Scientist: This site mixes oily side chains on helices and strands with polar histidines in loops. How does a nanobody cover the greasy parts without stranding polar groups away from water?

Colleague: That is the problem posed by our target, a 4-fold beta flower domain-containing protein from a Chitinophagaceae bacterium. All structures and binding outcomes here are computed, not measured.

Scientist: The target sequence is: MYPIINQQQKVIAYFYHHMIIDNSLQQVMGIVLGDIVYGYHNKPVGKLLHGNFRNADGKLLGMIADEHLHLQPSTDEMKHYIVQGWQIVMQVKDHTAMWVKEVSQWHQESITEVLMNHFPIGLALAVD

The starting nanobody, numbered sequentially rather than by an antibody scheme, is: EVQLVESGGGLVQAGGSLRLSCVASGITDDIDFLAWYRQPPGNERDWVATIVDDLTSYADSVKGRFTVSRDNAKNTLYLQMNSLEPEDTATYYCWDPWNNIWGQGTLVTVSS

Backbone model:
Amino acid sequence: MYPIINQQQKVIAYFYHHMIIDNSLQQVMGIVLGDIVYGYHNKPVGKLLHGNFRNADGKLLGMIADEHLHLQPSTDEMKHYIVQGWQIVMQVKDHTAMWVKEVSQWHQESITEVLMNHFPIGLALAVD
Amino acid sequence: EVQLVESGGGLVQAGGSLRLSCVASGITDDIDFLAWYRQPPGNERDWVATIVDDLTSYADSVKGRFTVSRDNAKNTLYLQMNSLEPEDTATYYCWDPWNNIWGQGTLVTVSS
């Protein structure tokens, strides 16, 4: 697994086989399809470009660390992650294109906070 | 790097059977996740079936009639379609969600 770090270089999540896994290694928070990041609702969250997670404005949400940790999921953990990732995949609709510029500015929220705030129903109401 | 090619579509009478194939290239891992979708004429793509490792899942409209399987030695995903109905008429696509790669599709026409 590769750590995902914030602006302070703190590990906030892990990246494994197109999946964003929470810091406790318990659940998949989001997935990357091509270069587009999705959470548990049917709208793209942002992109993964050159190892950097970015929102629609191109602001940084997180970075994949250059040095991977020697963390290996068990067979049962892997199956668990894949089933969760499939749940997200099945919610994806025809979101054809998302163009994102690459800026140096960090967003106030990290990738994990953005994915948590966009949890299924609550997002439609009040993300600001 | 990953390419998907569907085949086996054609014209078939209602009640008939077809087997579709999806040949994948550039995939090196047997645990890969593949799905079948279909697009009826003038409609959106609908999910049909998924295979992940040994786990299979089906849309309610095809459950009991369609069976997904794979041959890892040939990197091939199959869709066995039995008891075909005119409503099954569509272009059938194989999809690799991790790479976001679709095949070109294979047309199935079910006549009454």

We compare each design with the template, the best so far. What do p.Thr50Trp in CDR2 and p.Pro97Phe in CDR3 do?

Colleague: The predicted effect is neutral. Neither the start nor this design has a reliable placement on the target, so I cannot assign contacts to the added rings.

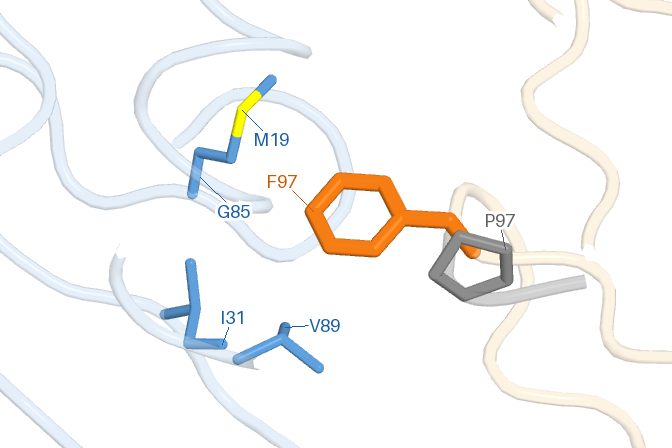
The p.Pro97Phe edit near target Met19, Ile31, Gly85 and Val89, with the old binder overlaid on the new pose; close-ups show old side chains gray, new ones orange and target residues blue. Dashes in these pictures mark polar contacts in a single prediction; only those that persist from model to model count as bonds in the text.

Scientist: What about p.Phe33Gln in CDR1 with p.Trp95Met in CDR3?

Colleague: That design is expected to be a weaker binder. It gives up aromatic surface at both positions, but with docking still uncertain, no contact explains the result.

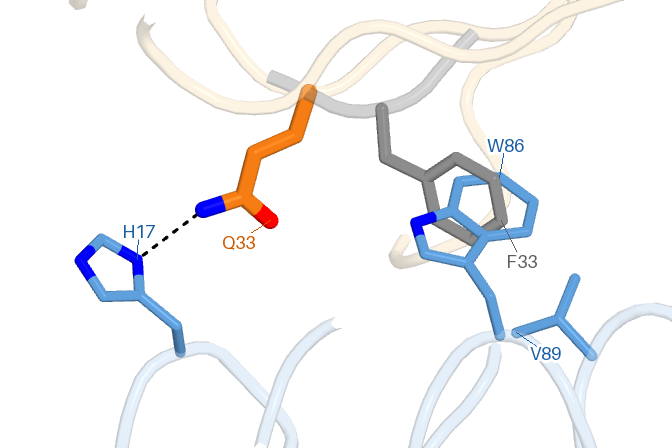
The p.Phe33Gln edit with target His17, Trp86 and Val89.

Scientist: And p.Phe33Tyr alone?

Colleague: Predicted binding is essentially unchanged. The ring gains a hydroxyl, but the pose remains too doubtful to identify a partner for it.

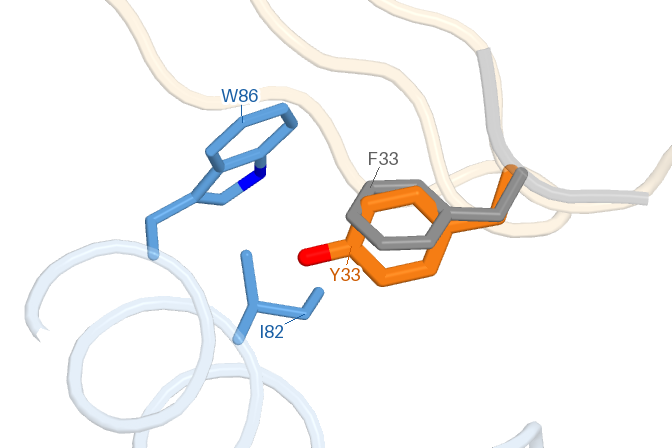
The p.Phe33Tyr edit near target Ile82 and Trp86, with the old binder overlaid on the new pose.

Scientist: How do p.Thr50Ser and p.Pro97Asp fare?

Colleague: Their predicted effect is negative. One removes a methyl group and the other adds a charge, though without a settled pose I cannot blame either.

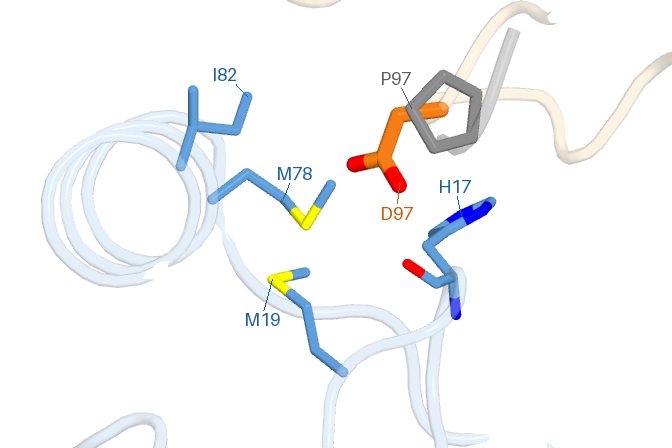
The p.Pro97Asp edit near target His17, Met19, Met78 and Ile82, with the old binder overlaid on the new pose.

Scientist: Take p.Ser57Gly in CDR2 and p.Asn99Asp in CDR3.

Colleague: No real change in binding is expected. Extra backbone freedom and an added negative charge leave the placement unresolved.

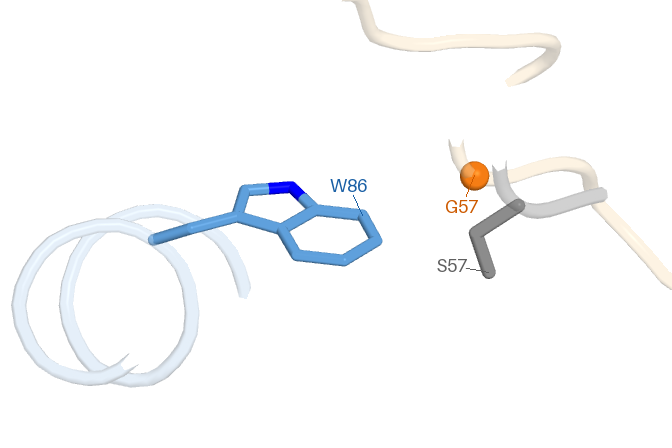
The p.Ser57Gly edit with target Trp86.

Scientist: What of p.Phe33Val with p.Ser57Thr?

Colleague: The predicted effect is neutral again. Both new side chains branch close to the backbone, but there is no trustworthy interface to interpret. The start remains the template.

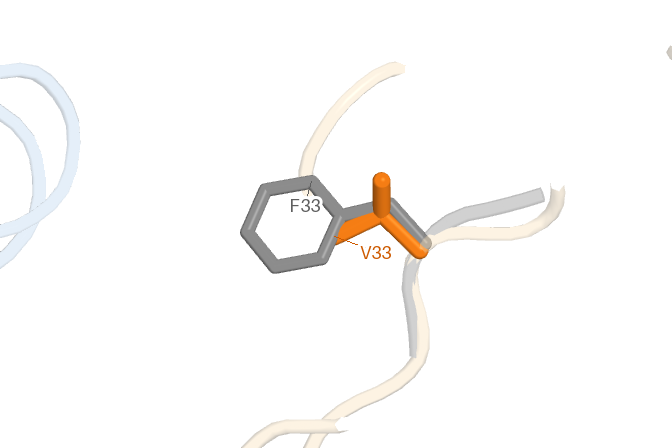
The p.Phe33Val edit, with the old binder overlaid on the new pose and no target residue close enough to draw.

Scientist: What happens with p.Pro97Ala?

Colleague: This design is expected to be a much stronger binder and becomes the template. A credible pose appears, yet the binder's Ala97 only grazes target Leu33 and Gly34. Losing proline's ring may let CDR3 take a more suitable shape. Phenylalanine and aspartate brought no such gain, so being small and uncharged may matter too, although both came with other edits.

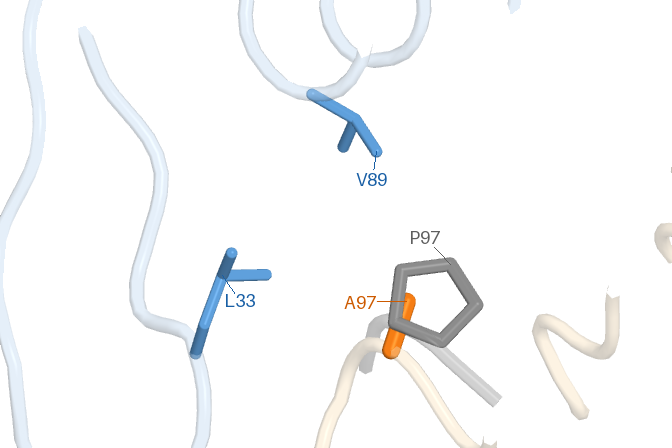
The p.Pro97Ala edit with target Leu33 and Val89.

Scientist: On that template, what do p.Phe33Leu and p.Trp95Tyr do?

Colleague: Predicted binding stays about level, so neither is kept. The binder's Phe33 rests against target Trp86 and Val89, whereas leucine reaches only Trp86. Its Trp95 meets target Leu33, Val89 and His95, whereas tyrosine keeps only His95. Binder Ala97 picks up target Val89, which may offset those losses.

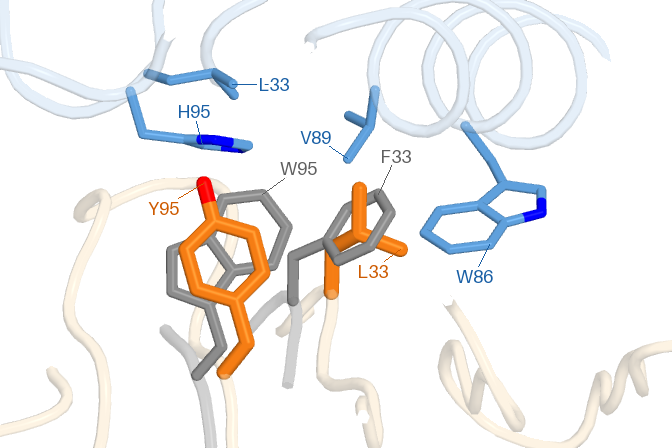
The p.Trp95Tyr and p.Phe33Leu edits with target Leu33, Trp86, Val89 and His95.

Scientist: And p.Asp29Glu with p.Ile31Gly, both in CDR1?

Colleague: The predicted effect is negative. Either acid hydrogen-bonds to target His18, but glycine gives up the isoleucine's contact with target Met78 and merely brushes His17. Binder Asp30 gains a backbone hydrogen bond to target His17, while binder Trp98 leaves target Met19. Lost hydrophobic contact is a plausible cause.

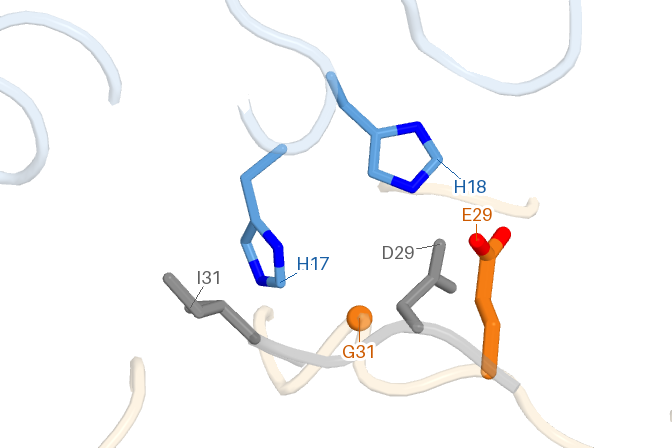
The p.Ile31Gly and p.Asp29Glu edits near target His17 and His18, with the old binder overlaid on the new pose.

Scientist: Suppose we combine p.Asp32His in CDR1 with the reversal p.Ala97Pro.

Colleague: We expect a weaker binder. Neither residue at binder position 32 touches the target consistently. The restored proline leans on target Val89, and binder Ser57 loses target Trp86. That fits proline constraining CDR3 unfavorably, though the histidine may contribute.

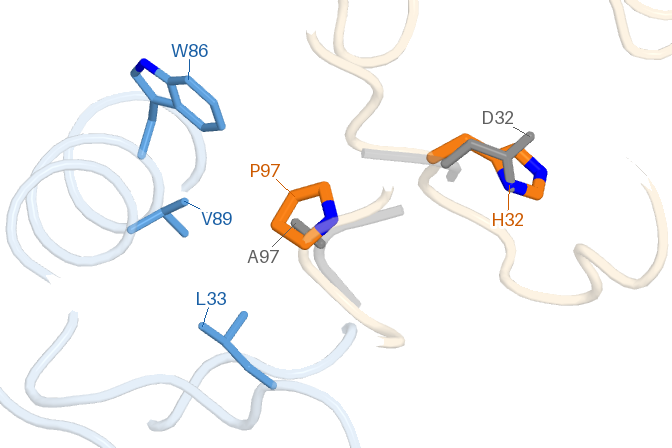
The p.Ala97Pro and p.Asp32His edits with target Leu33, Trp86 and Val89.

Scientist: What does p.Asn100Tyr in CDR3 do?

Colleague: Its predicted effect is positive, and it joins the template. Asparagine touches target Leu33, while tyrosine covers both Leu33 and His95, which the binder's Trp95 now relinquishes. A broad ring probably suits this pairing of an aliphatic side chain and an imidazole better than a small amide does.

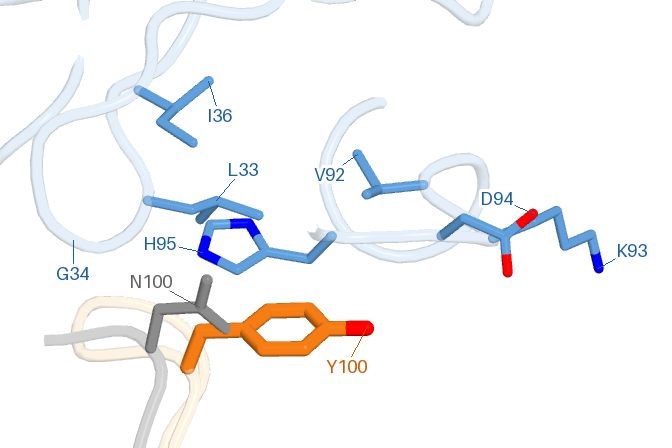
The p.Asn100Tyr edit with target Leu33, Gly34, His95 and nearby residues.

Scientist: How about p.Asp53Tyr and p.Leu55Trp in CDR2?

Colleague: Together they are expected to make a stronger binder, and both enter the template. Aspartate hardly reaches target Met78, but tyrosine lies against it. Leucine contacts target Lys79 and Ile82, while tryptophan spans Ile82, Val83 and Trp86. The rings plausibly bury more of this oily helical surface, though I cannot divide the credit.

CDR1 adjusts too. Binder Asp29 switches its hydrogen bond from target His18 to His17, which binder Asp30 leaves, and binder Phe33 trades target Val89 for Ile82 and Gly85.

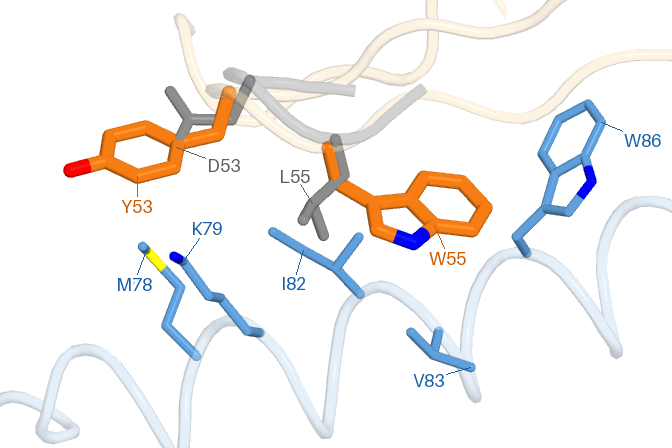
The p.Leu55Trp and p.Asp53Tyr edits with target Met78, Lys79, Ile82, Val83 and Trp86.

Scientist: What follows from p.Asp29Gly and p.Tyr100Lys?

Colleague: A much weaker binder is expected, and the pose becomes unreliable. The edits remove both the carboxylate bonded to target His17 and the ring covering target Leu33 and His95. Either loss could matter, as could placing lysine's charge beside a leucine.

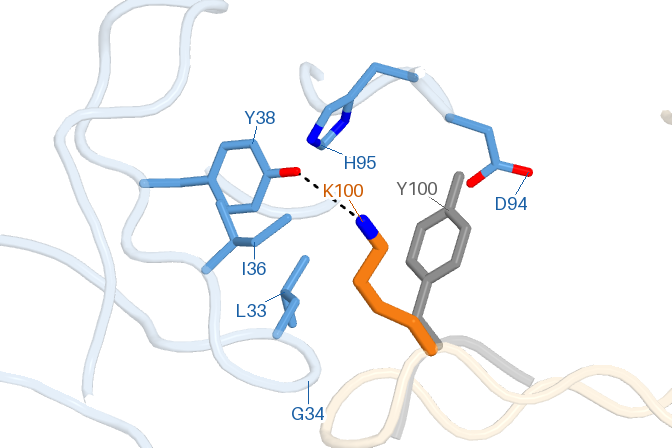
The p.Tyr100Lys edit with target Leu33, Gly34, His95 and nearby residues.

Scientist: And p.Phe33Trp by itself?

Colleague: The predicted effect is negative. Tryptophan keeps phenylalanine's contacts with target Ile82, Gly85 and Trp86 and adds Met19 and Val89. However, binder Asp29 and Trp98 lose their hydrogen bonds to target His17, and Trp98 loses target Met19. The larger ring seems to gain its contacts by displacing its neighbors.

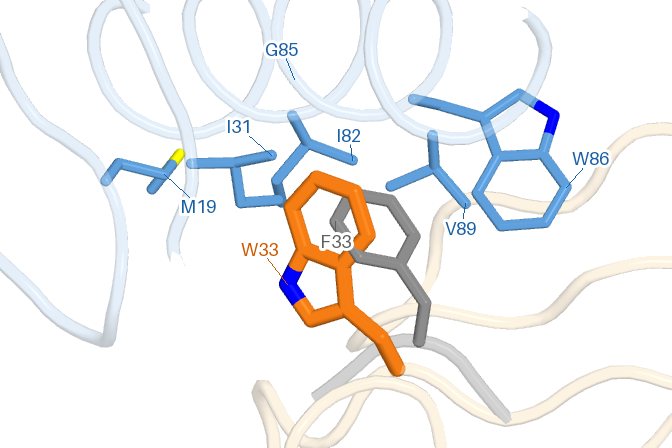
The p.Phe33Trp edit with target Met19, Ile31, Ile82, Gly85, Trp86 and Val89.

Scientist: Consider p.Ile31Arg with p.Tyr100Leu.

Colleague: Their predicted effect is strongly negative. Isoleucine here touches target His17; arginine adds Tyr16, Met78 and a backbone hydrogen bond to His17. Leucine keeps tyrosine's partners. Binder Asp32 gains a hydrogen bond to target His17, and binder Trp98 reaches target Val89.

Yet the binder's Asp29 and Trp98 lose their bonds to target His17, and its Trp55 leaves target Ile82. That rearrangement, or a partly buried charge, may be costly, but the contacts alone hardly explain so large a drop.

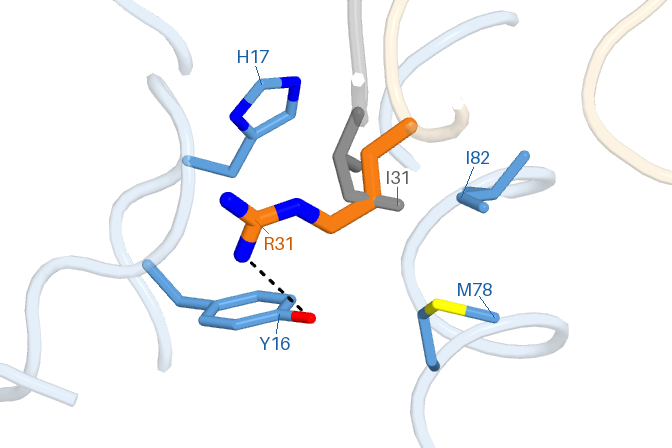
The p.Ile31Arg edit with target Tyr16, His17, Met78 and Ile82.

Scientist: What about p.Val52Ala in CDR2 with p.Tyr100Asn?

Colleague: This one is expected to bind more weakly. Alanine still contacts target Ile82, as valine does, but asparagine loses target Leu33 and scarcely reaches His95. Binder Ile31 gains target Tyr16 and Ile82, and binder Phe33 gains target Val89, while the hydrogen bonds from binder Asp29 and Trp98 to target His17 disappear. I suspect the missing tyrosine, since introducing it alone helps the prediction.

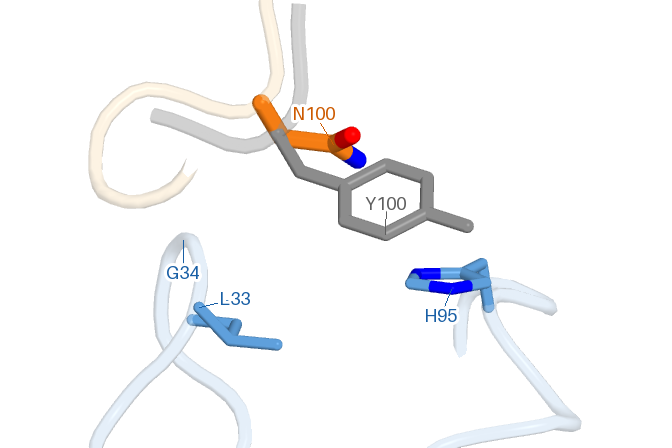
The p.Tyr100Asn edit with target Leu33, Gly34 and His95.

Scientist: How do p.Asp29Glu and p.Thr50Ile compare with the template?

Colleague: They are expected to give a far weaker binder. The longer acid bonds to target His18 instead of His17. Isoleucine touches target Trp86 just as threonine does, but binder Trp95 loses that residue, and binder Phe33 loses target Ile82 and Gly85. Either edit might be nudging these rings off the helix.

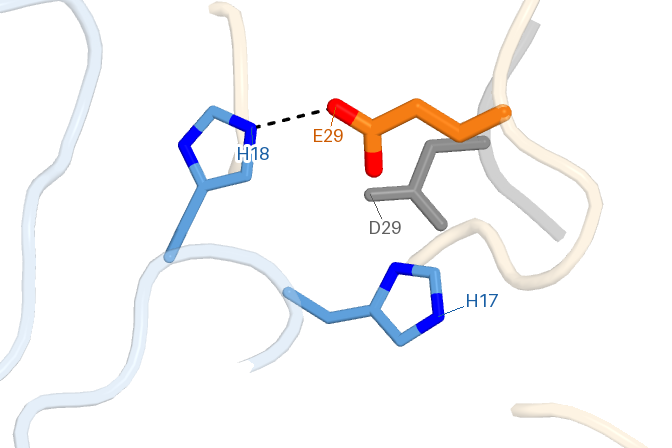
The p.Asp29Glu edit with target His17 and His18.

Scientist: And p.Phe33Tyr together with p.Val52Ala?

Colleague: The predicted effect is positive, so both are kept. Tyrosine retains phenylalanine's contacts, adds target Val89 and hydrogen-bonds to the backbone of target Ile82 and Trp86. Alanine only skims target Ile82, which valine presses against, and binder Ile31 gains target Tyr16 and Ile82.

The hydroxyl seems to find polar partners amid oily side chains, perhaps with alanine making room. Neither edit is isolated on this template, and the same tyrosine makes no predicted difference in the poorly docked start.

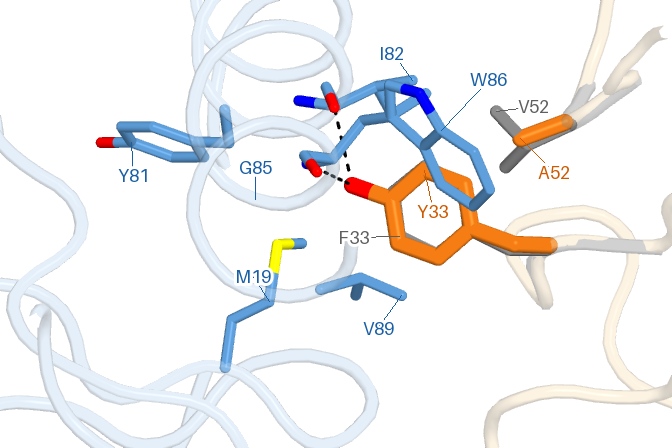
The p.Phe33Tyr and p.Val52Ala edits with target Met19, Tyr81, Ile82, Gly85, Trp86 and Val89.

Scientist: Which design is best overall?

Colleague: That one, carrying p.Phe33Tyr, p.Val52Ala, p.Asp53Tyr, p.Leu55Trp, p.Pro97Ala and p.Asn100Tyr. It has a confidently modelled interface and is expected to be a much stronger binder than the start.

Its sequence is: EVQLVESGGGLVQAGGSLRLSCVASGITDDIDYLAWYRQPPGNERDWVATIAYDWTSYADSVKGRFTVSRDNAKNTLYLQMNSLEPEDTATYYCWDAWNYIWGQGTLVTVSS

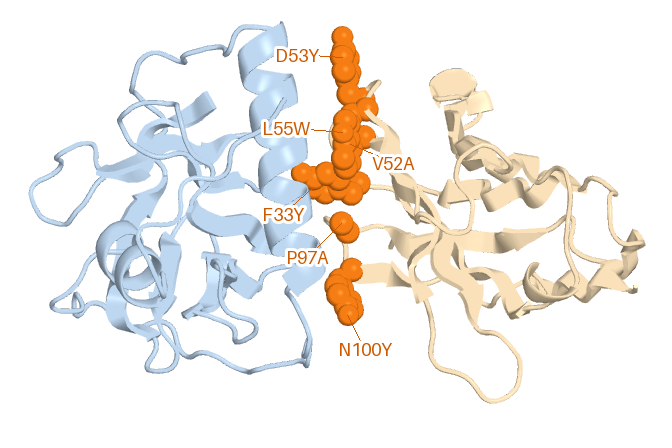
The whole final complex, with the target pale blue, the binder pale orange and side chains that differ from the start as orange spheres.

Scientist: So what does this target want from a binder?

Colleague: The predictions favor aromatic cover for its helical surface. The binder's Tyr33, Trp55, Trp95 and framework Trp47, along with Thr50, surround target Trp86, and the Tyr33 hydroxyl bonds to the target backbone. Binder Tyr53 lies on target Met78 and Lys79, while binder Asp54 forms a salt bridge with that lysine.

Toward the loops, they favor a short acid at binder position 29 for target His17, a hydrophobic residue at 31 for target Tyr16, His17, Met78 and Ile82, and tyrosine at 100 for target Leu33 and His95. Binder Trp98 spans target His17, His18, Met19 and Leu33 and shares a backbone hydrogen bond with Gly34. Alanine suits binder position 97 and accompanies Tyr33 well at 52.

They argue against proline at binder position 97 and tryptophan at 33. With less certainty, because the edits come in pairs, they also disfavor glycine or glutamate at 29, glycine or arginine at 31, isoleucine at 50 and giving up the ring at 100. Extra contacts seem worthwhile only when the neighboring side chains keep a good fit.